# Fitting a nanobody to a C-deglycosylation enzyme subunit

A phenylalanine on a beta strand offered a greasy landmark on the target, the beta subunit of a C-deglycosylation enzyme from Sphingomonadaceae. The binder was a 118-residue nanobody. Every gain, loss or neutral effect below, like every structure, was computed rather than measured.

Target: MLPAETVIGQSGLVRVDGEIRLGVRLPWYRSLPLSTVFVEALSIDGDPVDPEAITFLYGGDRWTLAELADQTNRFWFVLDEAFLAISHPQLDVGESHVVALTISIFPPYIPGMKRANPQSEALVVHERMAA

Starting nanobody: EVQLVESGGGVVQPGGSLRLSCAASGFKLVYYLMYWYRQAAGIERELIATIVNPRYISYVDSVKGRFTISRDNSENTMYLQMNSLRAEDTGLYYCARTGGFNADILYWGQGTLVTVSS

Here is the predicted structure of the unmutated complex.
Amino acid sequence: MLPAETVIGQSGLVRVDGEIRLGVRLPWYRSLPLSTVFVEALSIDGDPVDPEAITFLYGGDRWTLAELADQTNRFWFVLDEAFLAISHPQLDVGESHVVALTISIFPPYIPGMKRANPQSEALVVHERMAA
Amino acid sequence: EVQLVESGGGVVQPGGSLRLSCAASGFKLVYYLMYWYRQAAGIERELIATIVNPRYISYVDSVKGRFTISRDNSENTMYLQMNSLRAEDTGLYYCARTGGFNADILYWGQGTLVTVSS
Repeated sequence: MLPAETVIGQSGLVRVDGEIRLGVRLPWYRSLPLSTVFVEALSIDGDPVDPEAITFLYGGDRWTLAELADQTNRFWFVLDEAFLAISHPQLDVGESHVVALTISIFPPYIPGMKRANPQSEALVVHERMAA
Repeated sequence: EVQLVESGGGVVQPGGSLRLSCAASGFKLVYYLMYWYRQAAGIERELIATIVNPRYISYVDSVKGRFTISRDNSENTMYLQMNSLRAEDTGLYYCARTGGFNADILYWGQGTLVTVSS
């Protein structure tokens, strides 16, 4: 089981039907509503990824990062992997990239708490068949 | 290019109110953590309010209950409603945005001056 503070999921960096996706996990010990989760930063090889290029994928649904704030009744369960789909930049299978991701959480039962969870990894892009 | 422009400052008596605006261009506010800071003469800038989204807003204790941060995504503008103003609230007020993976404050507005005096 990955440490509670990690945000990069076990799938790492994958290409699925031409779409680049980064596996992500909830950096908390309890499930949280998506409205309390914030993708604070993502960079690839030191270059920030435009937040408008990122789509959050979970449980068969897709949301823009802005739309997450409205998902007060959609929970991200602790053991579930989600994905960030990245429309730009394009990355080739087999290439290694330094991915830096910060996901912050705001547990609703701890007023005023913000917990930033930065993680940086060198990841190789793997081809994956759609599930 | 990223720009932040504060406005709405002025002179007000103790107990009065002001509404500050932070107009953003070159990016959409909804995607970034946004902050209000203030700076009194001879003192370091103080973080006073943070907004992530309408459900997560935080304040420093000295302004809780008196100041309200908000934003209007359609106007790409952040606000600070300041009520029950006190002499110690006098200072230059700045809005700020962070950059990418490095969460350091990267973009500042020019500031808007608030003077609370009788």

Numbering runs sequentially along each chain, without an antibody scheme. That phenylalanine, target F38, initially met the binder's CDR1 and CDR2 loops, while binder K28 formed a salt bridge with target E52. Each variant carried swaps in the binder and was compared with the parent, the best design so far.

## 1. Y32→T and L33→D

In CDR1, Y32 rested on target P51, and L33 on target F38, E40 and K114. The variant was predicted to bind far worse. No reliable pose emerged, but aspartate plausibly put an unwelcome negative charge beside target E40.

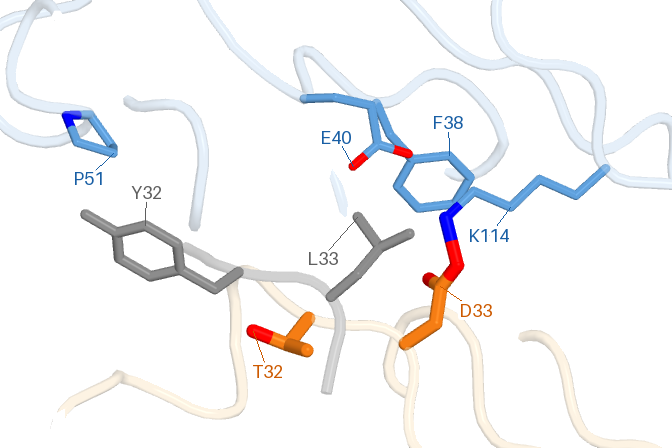
L33→D and Y32→T, with old side chains gray, new ones orange, and target F38, E40, P51 and K114 blue. These views use one predicted model apiece and draw its polar contacts as dashes; the text follows the consensus of the predictions, so the two can differ.

## 2. G100→S and F101→Y

In CDR3, G100 grazed target A41, while F101 lay against the target's A100, L101 and P118. The predicted effect was strongly negative, and the binder's placement became uncertain. Both swaps added hydroxyls, which may have been costly to bury.

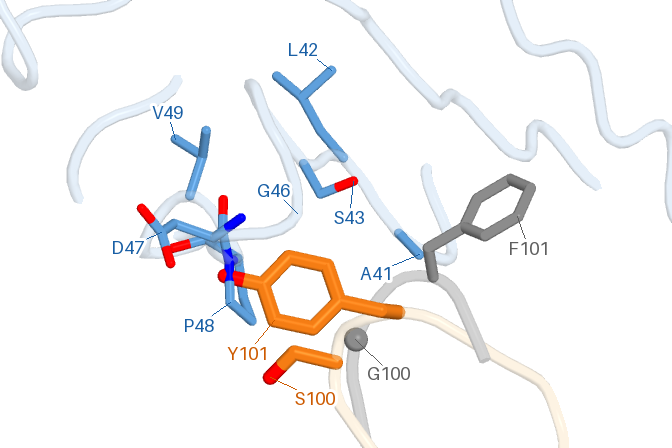
F101→Y and G100→S, overlaid on the parent's pose near target A41, S43 and P48.

## 3. Y31→P and V52→Y

Y31 in CDR1 spanned target P51, E52, L65 and A66; V52 in CDR2 touched target F38 and F106. This pair badly underperformed in silico, with no dependable complex. Proline removed a broad aromatic surface, and tyrosine may have crowded the target's phenylalanines.

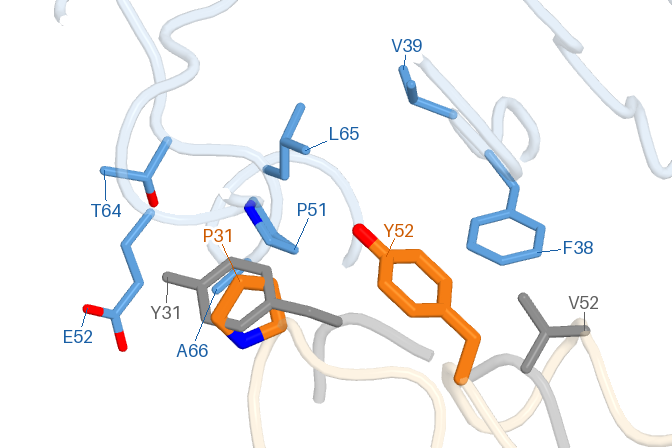
Y31→P and V52→Y beside target F38, P51, E52, L65 and A66.

## 4. V52→I and Y56→L

V52 shared target F106 with Y56, another CDR2 residue, which also contacted target G112, M113 and K114 and hydrogen-bonded to the G112 backbone. Predicted binding was far worse. The pose was unresolved, although leucine's lack of a ring and hydroxyl offered one possible explanation.

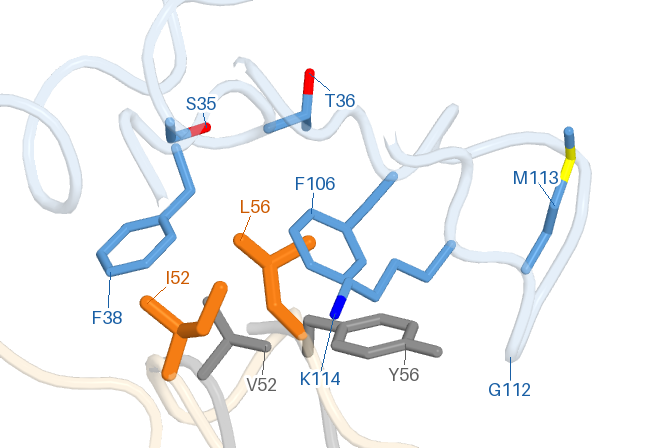
Y56→L and V52→I near target F38, F106, G112, M113 and K114.

## 5. Y31→A and R55→K

Y31 covered the target's helical patch around P51 and L65, and R55 in CDR2 reached target T72. The swaps had a large negative predicted effect, leaving no trustworthy pose. Since lysine preserved the charge, the lost tyrosine ring seemed the likelier cause, though neither swap was tested alone.

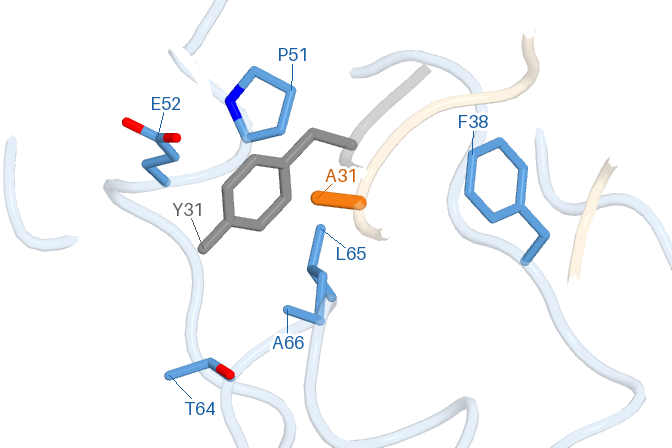
Y31→A facing target P51, E52, L65 and A66.

## 6. L33→P and G100→F

L33 contacted target F38, E40 and K114, whereas G100 only brushed target A41. The variant was predicted to bind far better and became the parent.

P33 retained target F38 and E40. F100 nestled against target V39, E40, A41, L42, V49, P51 and I54, and its backbone hydrogen-bonded to that of L42. The pose shifted: binder V52 gained target K114, binder R55 gained target S35, and binder F101 left its former partners for target G46. Covering a largely hydrophobic patch with a ring probably helped, but proline may also have contributed by stiffening CDR1.

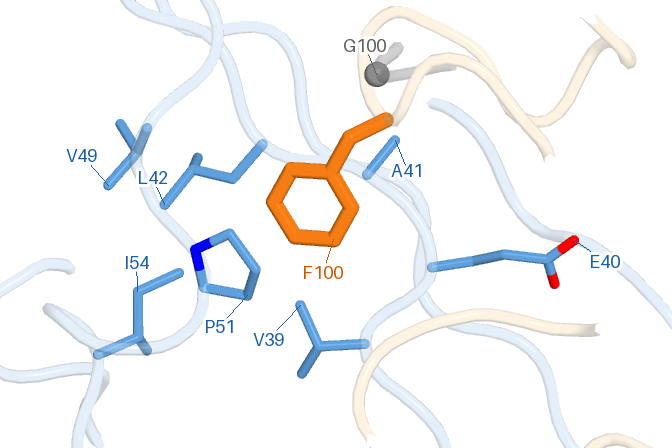
G100→F among target V39, E40, A41, L42, V49, P51 and I54.

## 7. N53→R and Y56→R

In the new parent's CDR2, N53 hydrogen-bonded to the backbone of target S35 and touched target A69 and F106. Y56 met target F106, M113 and K114. In silico, the variant underperformed severely and could not be placed reliably. Long, charged side chains may have suited neither the target's hydrophobic F106 nor its positive K114.

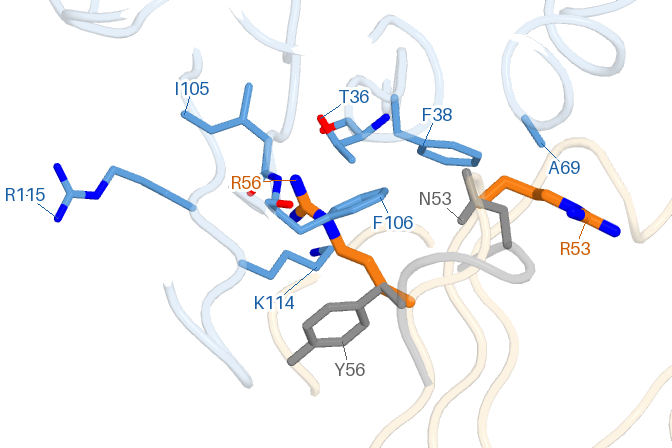
Y56→R and N53→R, superimposed on the parent's pose near target A69, F106 and K114.

## 8. V30→I and F101→L

V30 in CDR1 touched target A66, and F101 lay along target loop residues G46 and P48. The predicted effect was sharply negative. With no credible pose, contacts could not explain why such conservative swaps cost so much.

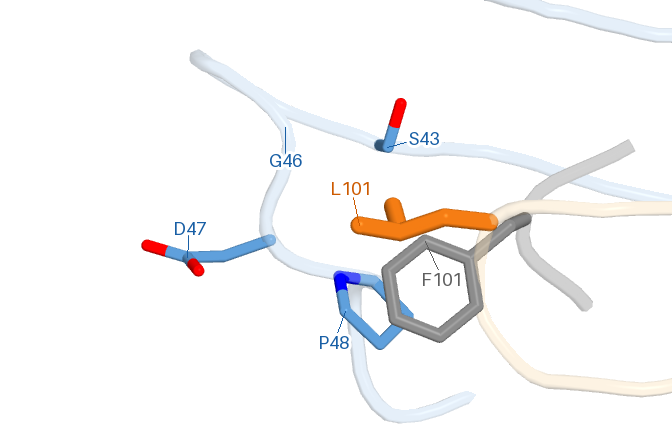
F101→L, laid onto the parent's pose beside target S43, G46, D47 and P48.

## 9. N53→D and Y56→G

N53 bonded to the target's S35 backbone, while Y56 leaned on target F106, M113 and K114. This design was predicted to bind much worse, and its docking was uncertain. Aspartate lacks asparagine's hydrogen-bond donor and glycine has no side chain, so either loss could have mattered.

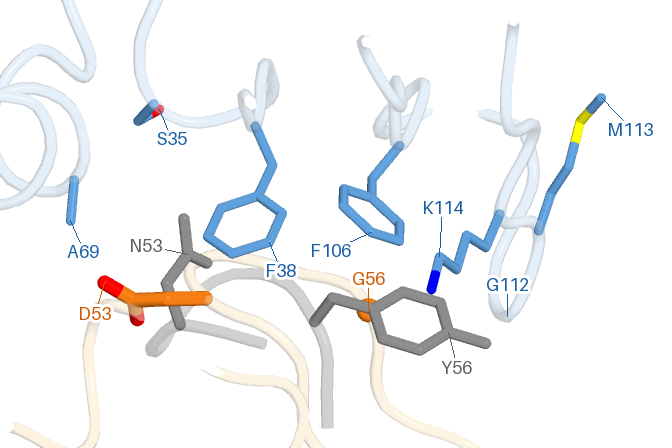
N53→D and Y56→G with target S35, A69, F106, M113 and K114.

## 10. R55→F and Y56→W

R55 contacted target S35 and, together with Y56, target F106. The pair greatly underperformed the parent in silico. No convincing arrangement was found; perhaps the new rings were the wrong shape for this loop surface.

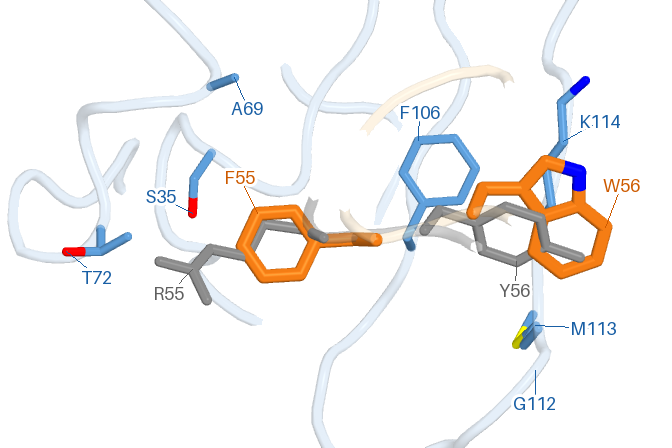
Y56→W and R55→F around target S35, T72, F106 and K114.

## 11. V52→L and G99→S

V52 sat against target F38, F106 and K114; G99 in CDR3 had no consistent target partner. The predicted effect was positive, and both swaps were carried forward.

L52 kept the same partners, S99 skimmed target P48, and binder F101 picked up target S43. Leucine may have filled the space by the target's phenylalanines more fully, or serine may have steadied CDR3.

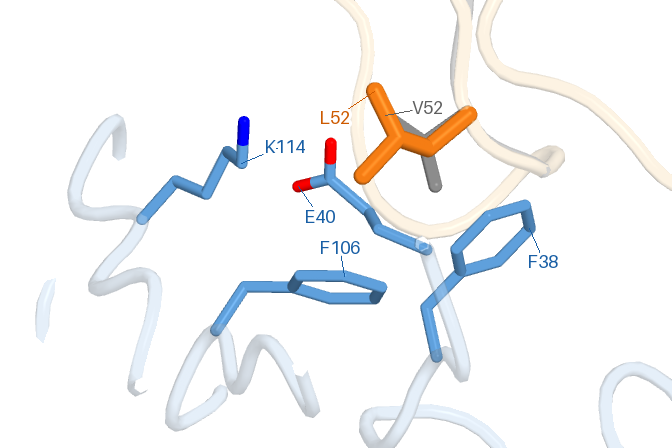
V52→L next to target F38, E40, F106 and K114.

## 12. F100→S

F100 covered the target patch that included V39, L42, V49 and I54. With this swap alone, the nanobody was predicted to bind far worse and lost its well-defined pose. Serine could in principle make the same backbone hydrogen bond, so the ring's hydrophobic bulk was probably what mattered.

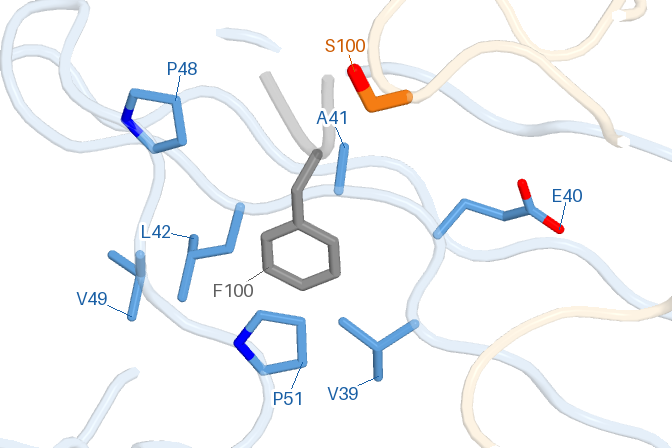
F100→S at target V39, A41, L42, V49 and P51.

## 13. Y56→V

Y56 linked target F106 with M113 and K114. Replacing it had a strongly negative predicted effect.

V56 reached only target F106. Binder R55 gained a hydrogen bond to the target's A69 backbone and a contact with T72, and binder F101 regained target P48. However, the binder's K28 lost its salt bridge to target E52, its Y31 lost target L65, and its P33 lost target E40. Shortening one CDR2 side chain apparently loosened CDR1 as well.

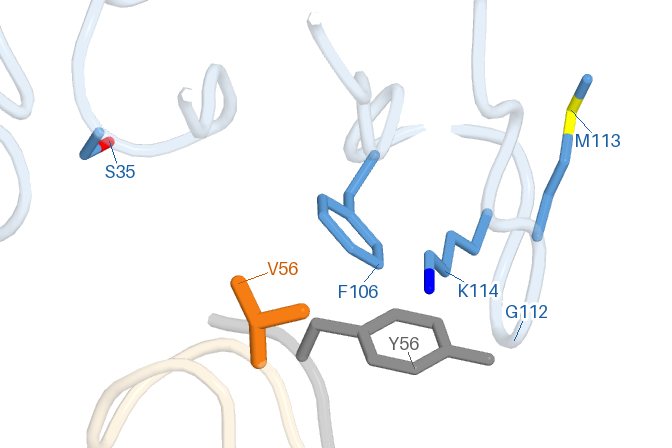
Y56→V opposite target F106, G112, M113 and K114.

## 14. Y32→L and F100→L

Y32 and F100 both touched target P51, with F100 extending across the strand from V39 to L42. The variant underperformed by a wide margin in silico, yielding no secure pose. Hydrophobicity alone seemed insufficient: at least one position probably needed a flat ring.

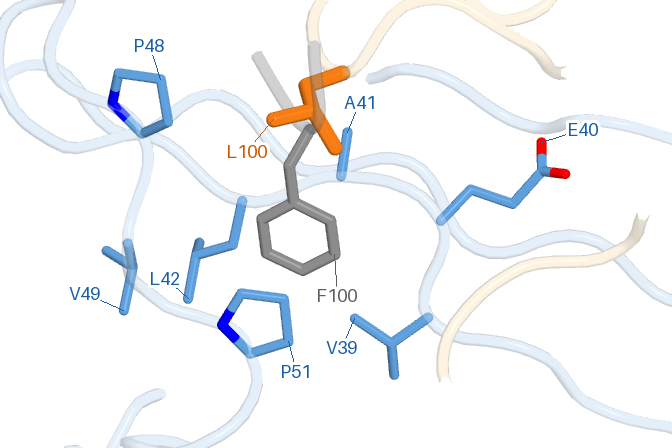
F100→L beside target V39, A41, L42, V49 and P51.

## 15. Y56→V and F101→Y

Y56 contacted target F106, M113 and K114, and F101 met target S43 and G46. Modelled binding was far worse, with the geometry unsettled. Y56→V had already been damaging alone, so this result said little about tyrosine at 101.

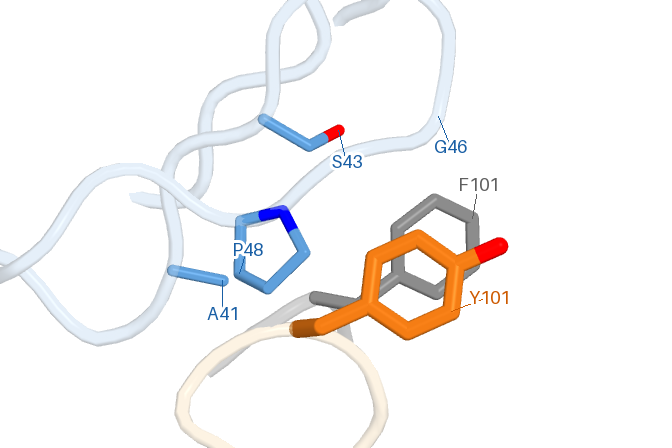
F101→Y near target A41, S43, G46 and P48.

## 16. F101→L

F101 rested on target S43 and G46. This variant outperformed the parent in silico, and the swap was kept.

L101 touched only target G46, while binder L52 gained target E40. These contacts did not clearly explain the gain, though a smaller side chain may have eased the fit. The same swap had appeared in variant 8, which cast suspicion on V30→I there, although the parents differed.

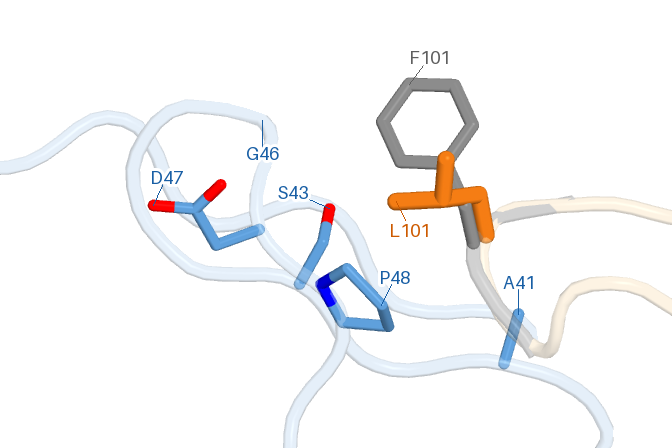
F101→L near target A41, S43, G46, D47 and P48.

## The resulting design and the target's preferences

Variant 16 was the best overall, carrying L33→P, V52→L, G99→S, G100→F and F101→L. It was predicted to bind far better than the starting nanobody, with a confidently modelled interface.

Final nanobody: EVQLVESGGGVVQPGGSLRLSCAASGFKLVYYPMYWYRQAAGIERELIATILNPRYISYVDSVKGRFTISRDNSENTMYLQMNSLRAEDTGLYYCARTSFLNADILYWGQGTLVTVSS

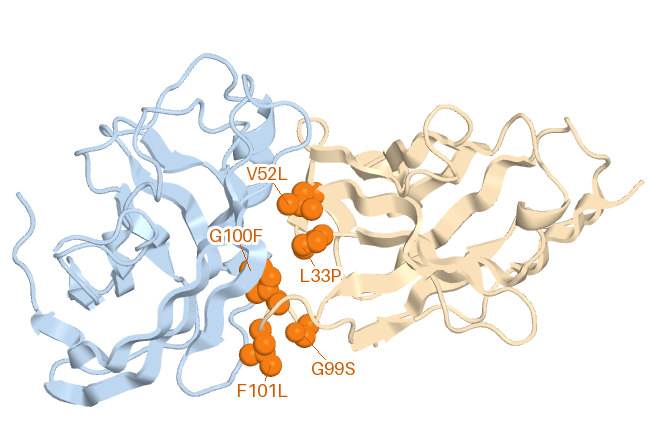
The whole final complex, with the target pale blue, the binder pale orange and side chains that differ from the start as orange spheres.

The predictions favored two aromatic anchors on the binder, each supported by a single swap: phenylalanine at 100 against the target's V39–L42 strand and nearby hydrophobic residues, and tyrosine at 56 against target F106 and K114. They also favored leucine over phenylalanine at binder 101. Binder P33 and L52, both against target F38, and S99 were favored only within pairs.

The preferred model retained binder K28 for its salt bridge, V30, Y31 and Y32 over the target's helical patch, and N53 and R55 by target S35, though none was tested individually. The predictions argued most clearly against shrinking either anchor. More tentatively, they disfavored removing the CDR1 rings or introducing charge at binder positions 33, 53 and 56, beside the target's phenylalanines.